Scientist: The target is a bacterial ABM domain-containing protein, and the site mixes nonpolar and charged side chains across helices, a loop and a strand. How does a nanobody satisfy both kinds of chemistry?

The target sequence is MEGAIDVMILETAVLHVKPELADSFAASFRKASAIISSMTGYISHELQRCVDADKEYQYLLLVKWETLEDHVVGFRTSPQYLEWKQLLHHYYDPFPVVEHYERIHLN

The starting nanobody is QVQLQESGGGLVQPGGSLRLSCAASGFTSDNYFLSWVRQAPGEGREWVSDIFWKLDTTFYADSVKGRFTIARDNVKNTLYLLMDSLKSDDTAVYYCARAHPGVNPEDIEYYDHWGQGTQVTVSS

Backbone model:
Amino acid sequence: MEGAIDVMILETAVLHVKPELADSFAASFRKASAIISSMTGYISHELQRCVDADKEYQYLLLVKWETLEDHVVGFRTSPQYLEWKQLLHHYYDPFPVVEHYERIHLN
Amino acid sequence: QVQLQESGGGLVQPGGSLRLSCAASGFTSDNYFLSWVRQAPGEGREWVSDIFWKLDTTFYADSVKGRFTIARDNVKNTLYLLMDSLKSDDTAVYYCARAHPGVNPEDIEYYDHWGQGTQVTVSS
Repeated sequence: MEGAIDVMILETAVLHVKPELADSFAASFRKASAIISSMTGYISHELQRCVDADKEYQYLLLVKWETLEDHVVGFRTSPQYLEWKQLLHHYYDPFPVVEHYERIHLN
Repeated sequence: QVQLQESGGGLVQPGGSLRLSCAASGFTSDNYFLSWVRQAPGEGREWVSDIFWKLDTTFYADSVKGRFTIARDNVKNTLYLLMDSLKSDDTAVYYCARAHPGVNPEDIEYYDHWGQGTQVTVSS
């Protein structure tokens, strides 16, 4: 094995959106997408909705960062985080658990 | 089970020093912040300092910068707070608490585990 180790970090969060607020969630997230995409070390993100009928207010957020520090230090301490919080945090119940993953090369 | 137990509080004179300890157990990962939060009599809880355990990256509230030092012993799973140049308004119950990496330090209602607290009293 000779290749450089991929340092990309995947942030994951399962989002439970309050049913009474859900109609505006996607629109608010579109505004939040401009914020997170401006951050140093940001690579990409996806927001996915659970397809199970009994979980219609559950989403999966995936964010790719160049490093773990870009998320837990850079974003956490940025003015952009405050705007992100204002747009999104009131939607969640419970507040999401965030996890970080590194890629295992399978080929 | 995640458990947090603080110790090291006590009575000191202004200008004095204390070292608090928080023994942590039951953690299954290192992907978390471990924090010191204090509550003065009749006041709300105030975040003081934390460490992101995986990276050993430290943060401080402006009110304690230059006076307090947060540290960890990864072998003993112990968090420390060295408090120097103590003032009367540092008097509080000090809690050790855990938060996931998405939680802003000042949003303490989202911290998921708390210790019992240790009393620090600064008086002449």

Colleague: Every structure and change in binding here comes from computation, not measurement. Numbering is sequential along each chain, without an antibody scheme.

Scientist: Is the L55R variant, in CDR2, a weaker or stronger partner than the start?

Colleague: Much weaker, by prediction. Leu55 rests against the target's Leu68 and Glu69. Arginine could in principle pair with that glutamate, but no reliable bound arrangement emerges.

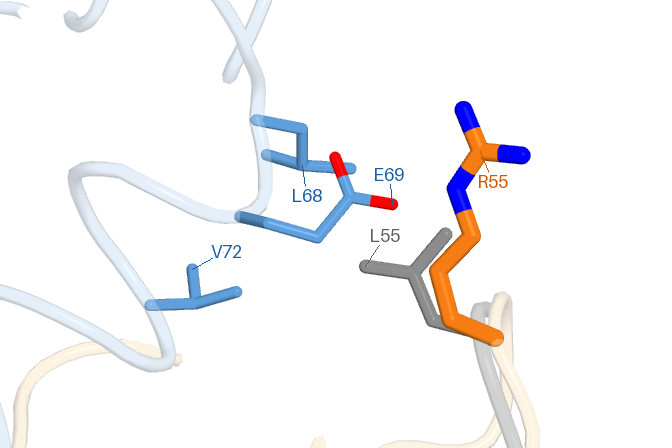
L55R laid onto the earlier pose, with the old side chain gray, the new orange, and target Leu68, Glu69 and Val72 blue. Each close-up shows one of several predicted models, with close polar atoms joined by dashes; some don't hold up in repeat predictions, and the text doesn't count them.

Scientist: How do you rate F59P, also in CDR2?

Colleague: Harmful, the prediction says. Phe59 covers the target's Val73 and Thr77, while proline reaches only Thr77. Nearby contacts rearrange, apparently without making up for the aromatic ring.

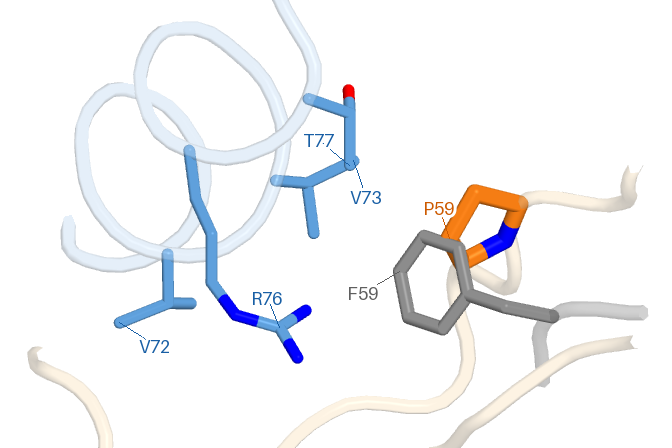
F59P beside target Val72, Val73, Arg76 and Thr77.

Scientist: Does F33I, in CDR1, lose or gain affinity?

Colleague: It loses a great deal of predicted affinity. Phe33 lies against the target's Arg76, and with isoleucine the nanobody's placement becomes uncertain. A flat ring probably suits arginine better than a branched chain does.

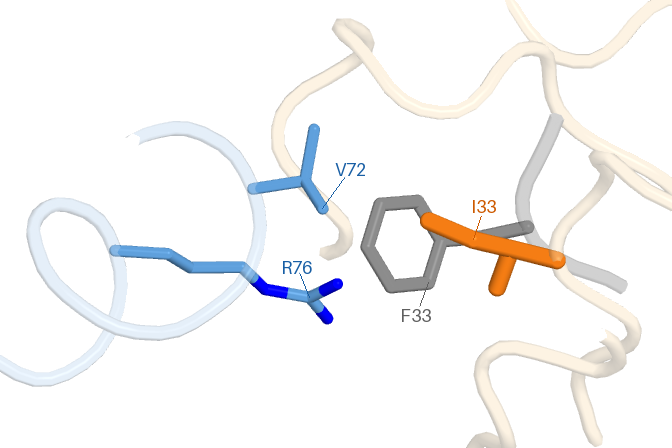
F33I beside target Val72 and Arg76.

Scientist: Is binding gained or reduced with N31V, in CDR1?

Colleague: Reduced, as modelled. Asn31 hydrogen-bonds to the target's His100. Valine has no polar group to do so and only grazes it.

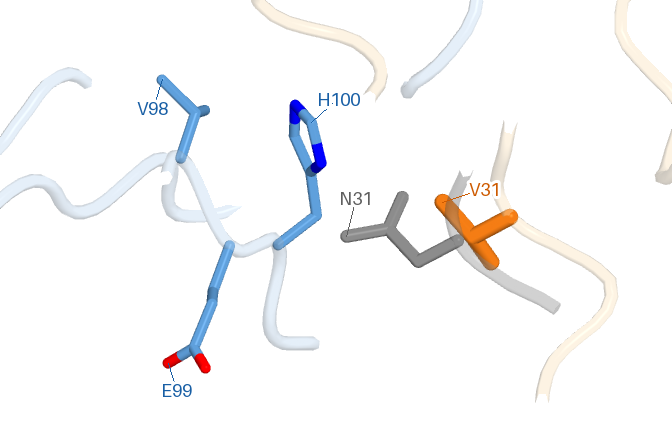
N31V near target Val98, Glu99 and His100.

Scientist: Would L55K be a gain or a loss?

Colleague: A large predicted loss. As with arginine, no convincing complex forms, suggesting that the target's Leu68 favors leucine over a long, charged neighbor.

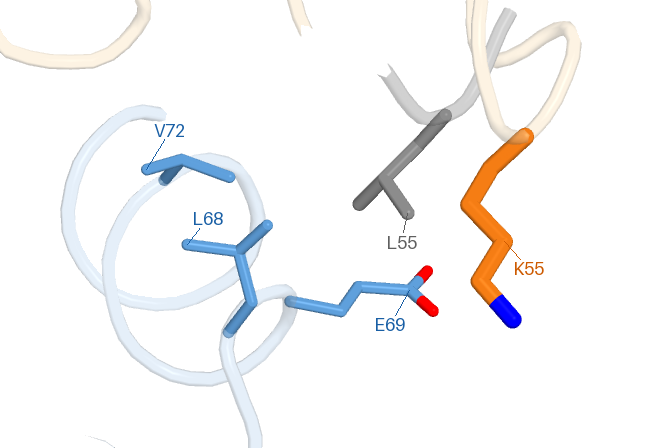
L55K near target Leu68, Glu69 and Val72.

Scientist: Does P101G, in CDR3, improve binding?

Colleague: No, a regression is expected. Pro101 presses against the target's His100, which glycine merely brushes. The binder's Gly102 and Val103 also let go of target Tyr81 and Phe95, so proline's rigidity may organize the loop.

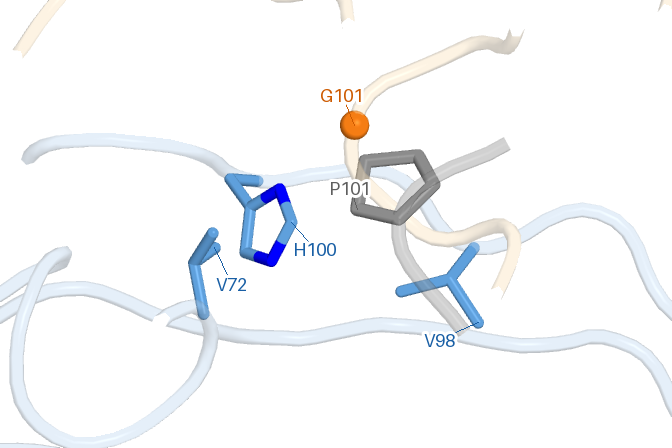
P101G with target Val72, Val98 and His100.

Scientist: Is the N31D variant a weaker or stronger partner?

Colleague: Stronger, by prediction, and it becomes the current lead. Aspartate keeps the hydrogen bond to the target's His100, adds one to its backbone and packs against it, plausibly because both its side-chain oxygens accept hydrogen bonds. The binder's own His100 also gains contact with target Phe95 and bonds to the backbone of target Pro96 and Val98.

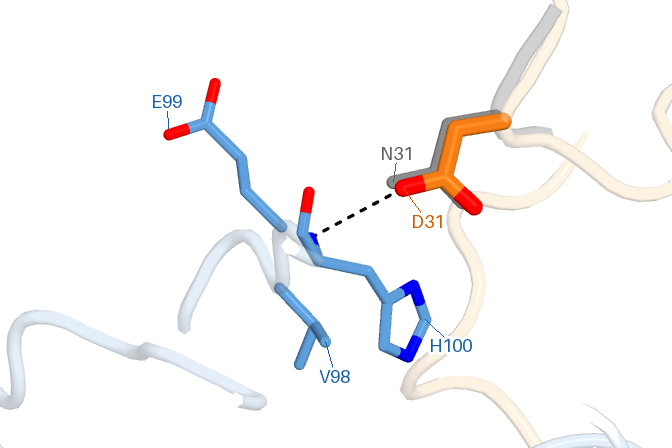
N31D near target Val98, Glu99 and His100.

Scientist: Rate D107A, in that lead's CDR3.

Colleague: Very harmful to computed binding. Asp107 hydrogen-bonds to the target's Tyr81 and forms a salt bridge with its Lys85; alanine makes no lasting contact. The nanobody shifts, taking its Asp31 away from target His100 and close to the like-charged Glu69.

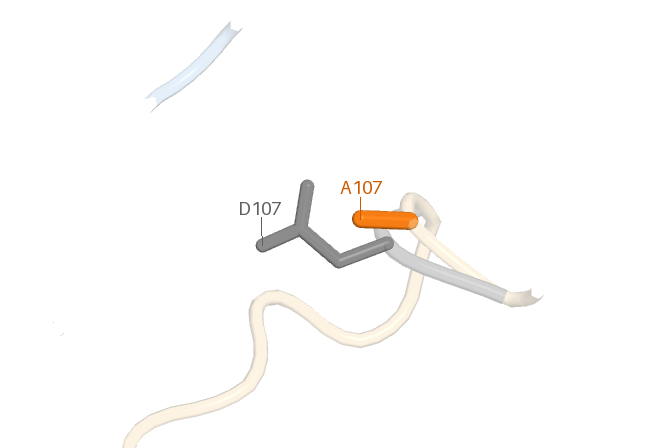
D107A with the old binder laid onto the new pose and no target residue close enough to draw.

Scientist: Does D107S lose or gain affinity relative to the current lead?

Colleague: It is predicted to lose heavily. Serine is polar but uncharged, and finds no steady partner. The binder's His100 loses its added contacts, and a new salt bridge from its Glu106 to target Arg76 apparently cannot compensate.

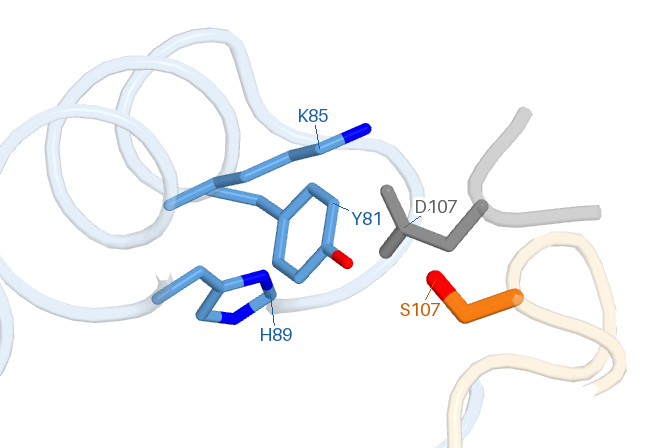
D107S with target Tyr81, Lys85 and His89.

Scientist: Is binding gained or reduced with F33Y?

Colleague: Gained, as modelled, so the mutation joins N31D in the current lead. The ring stays against the target's Arg76 and now also touches its Val72, hydrogen-bonding to that backbone, presumably through the added hydroxyl. Elsewhere, binder Asn104 recovers a backbone bond to target Tyr81, while binder His100 loses its bond to target Val98.

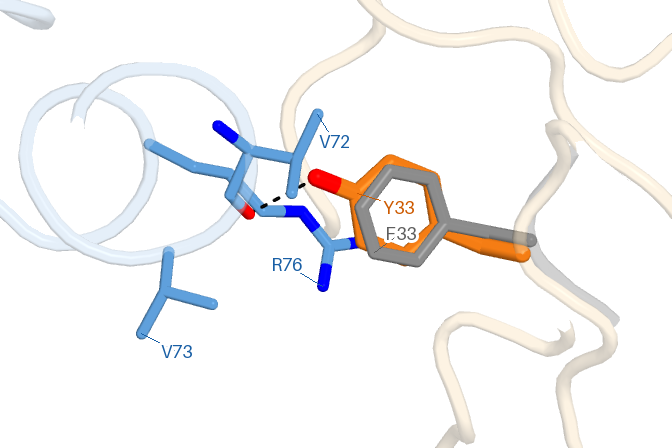
F33Y beside target Val72, Val73 and Arg76.

Scientist: Would N104L, in CDR3, be a gain or a loss?

Colleague: Neither, by prediction, so the current lead stands. Leucine still touches the target's Tyr81 and adds contact with its Lys85, but gives up the backbone hydrogen bond to Tyr81. These changes may roughly cancel.

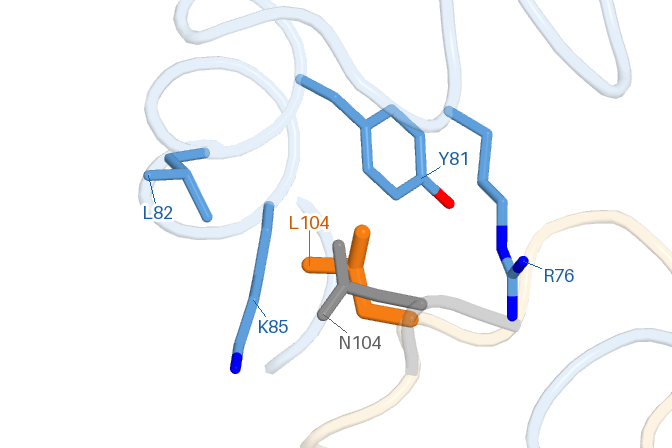
N104L among target Arg76, Tyr81, Leu82 and Lys85.

Scientist: Is L55Q an improvement?

Colleague: No, a large computed regression. Glutamine touches the target's Leu68 and Glu69 just as leucine does, so the contacts don't explain it. Together with arginine and lysine, it suggests that this position needs a nonpolar side chain.

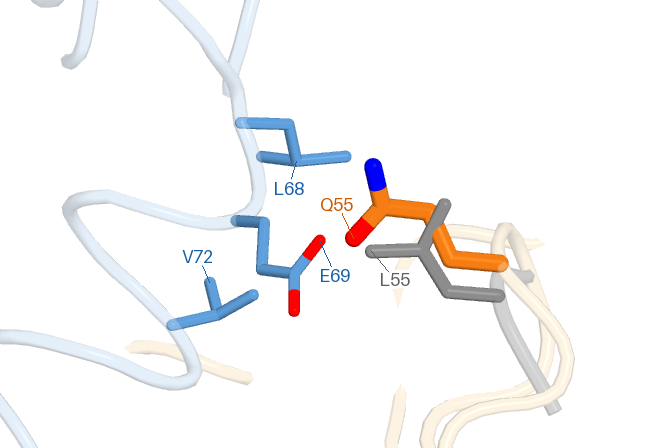
L55Q near target Leu68, Glu69 and Val72.

Scientist: Does N104D make a weaker or stronger partner?

Colleague: A stronger one is predicted, and the current lead takes on this mutation too. Aspartate preserves asparagine's packing and backbone bond with the target's Tyr81, and adds packing and a salt bridge with its Lys85. The likely benefit is a complementary charge in nearly the same shape.

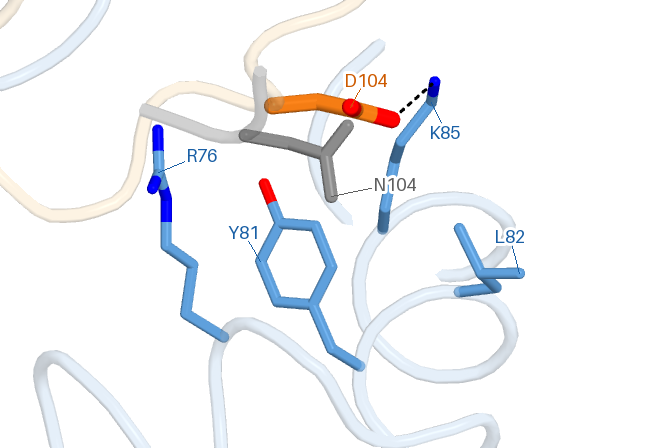
N104D among target Arg76, Tyr81, Leu82 and Lys85.

Scientist: How does F59D rate?

Colleague: Severely harmful to expected binding. The ring covering the target's Val73 and Thr77 is gone, and the nanobody cannot be placed with confidence. Burying a charge against valine would probably be costly.

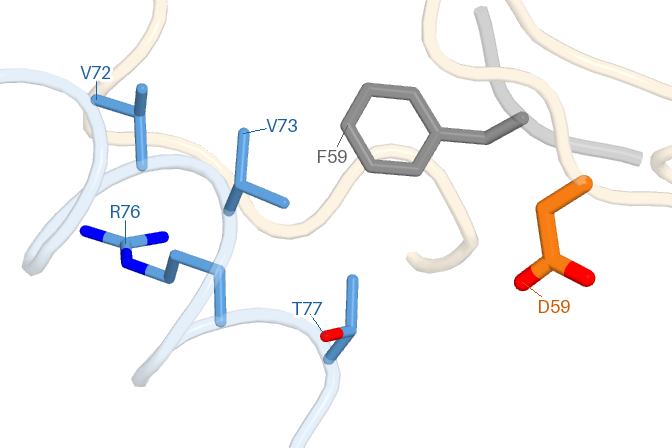
F59D beside target Val72, Val73, Arg76 and Thr77.

Scientist: Tell me whether D104E loses or gains affinity.

Colleague: Its predicted affinity falls sharply. Glutamate keeps the packing and the salt bridge to the target's Lys85, but loses the backbone bond to its Tyr81. One extra methylene may prevent the loop from making both bonds at once.

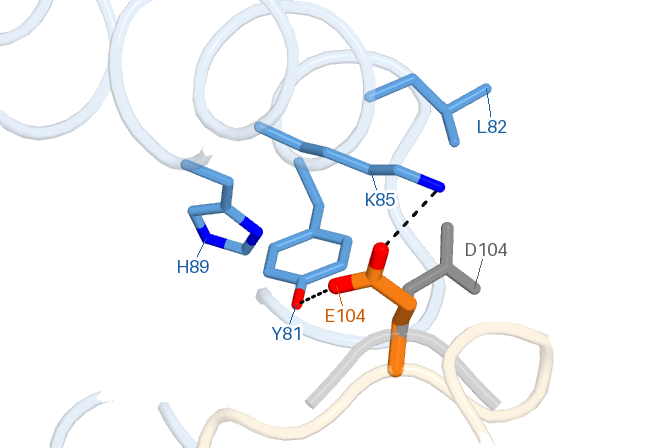
D104E among target Tyr81, Leu82, Lys85 and His89.

Scientist: Is binding gained or reduced with F59R?

Colleague: Greatly reduced, as computed. Arginine touches the target's Thr77 but abandons its Val73, which again seems to need nonpolar cover. The whole nanobody moves, and its Asp31 leaves target His100 to sit near the negative Glu69.

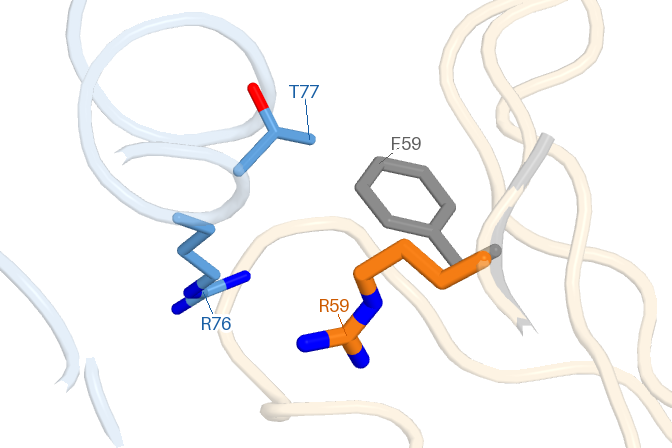
F59R near target Arg76 and Thr77, with the old binder laid onto the new pose.

Scientist: Would V103G, in CDR3, be a gain or a loss?

Colleague: A modelled loss. Val103 leans on the target's Phe95. Glycine trades that for a backbone hydrogen bond to target Tyr81, which seems insufficient even with extra packing elsewhere.

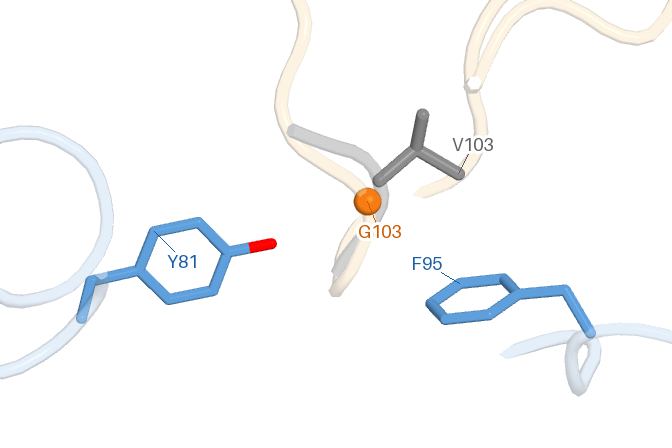
V103G with target Tyr81 and Phe95.

Scientist: Does the neighboring G102A mutation improve binding?

Colleague: No, the prediction is a regression. Alanine retains glycine's backbone bond to the target's Tyr81 and adds contact with its Val98, so the contacts offer no explanation. Perhaps the loop needs a conformation that glycine adopts more easily.

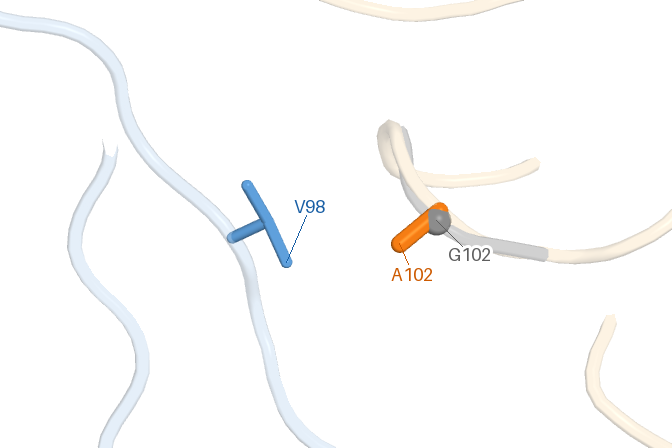
G102A beside target Val98.

Scientist: Which design comes out best overall?

Colleague: The one carrying N31D, F33Y and N104D. It is predicted to bind far better than the start, with a confidently modelled interface.

Its sequence is QVQLQESGGGLVQPGGSLRLSCAASGFTSDDYYLSWVRQAPGEGREWVSDIFWKLDTTFYADSVKGRFTIARDNVKNTLYLLMDSLKSDDTAVYYCARAHPGVDPEDIEYYDHWGQGTQVTVSS

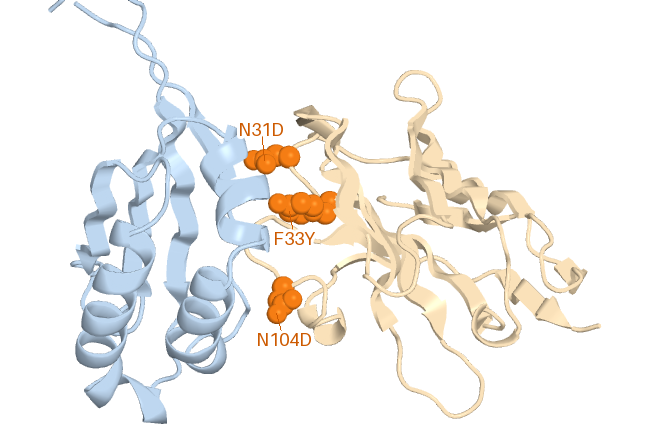
The final complex, with the target pale blue, the binder pale orange, and the N31D, F33Y and N104D side chains as orange spheres.

Scientist: So what does this target want from a binder?

Colleague: The predictions favor adding polar bonds while preserving shape. That means aspartate at binder position 31 for the target's His100, aspartates at 104 and 107 for its Lys85, and tyrosine at 33 for its Arg76 and Val72 backbone. They also favor keeping nonpolar cover: the binder's Leu55, Phe59 and Val103 over the target's Leu68, Val73 and Phe95, respectively. The binder's Pro101 and Gly102 seem best retained, probably for loop shape. Its Asp50 pairs with target Arg76 and its Phe52 covers target Leu68 and Val72, though no variant tests them.

The predictions argue against polar or charged replacements at binder position 55, losing the rings at 33 or 59, valine at 31, and stripping the side chain from 103 or the charge from 107. At 104, even the same charge on a longer side chain is disfavored, so reach appears to matter alongside charge.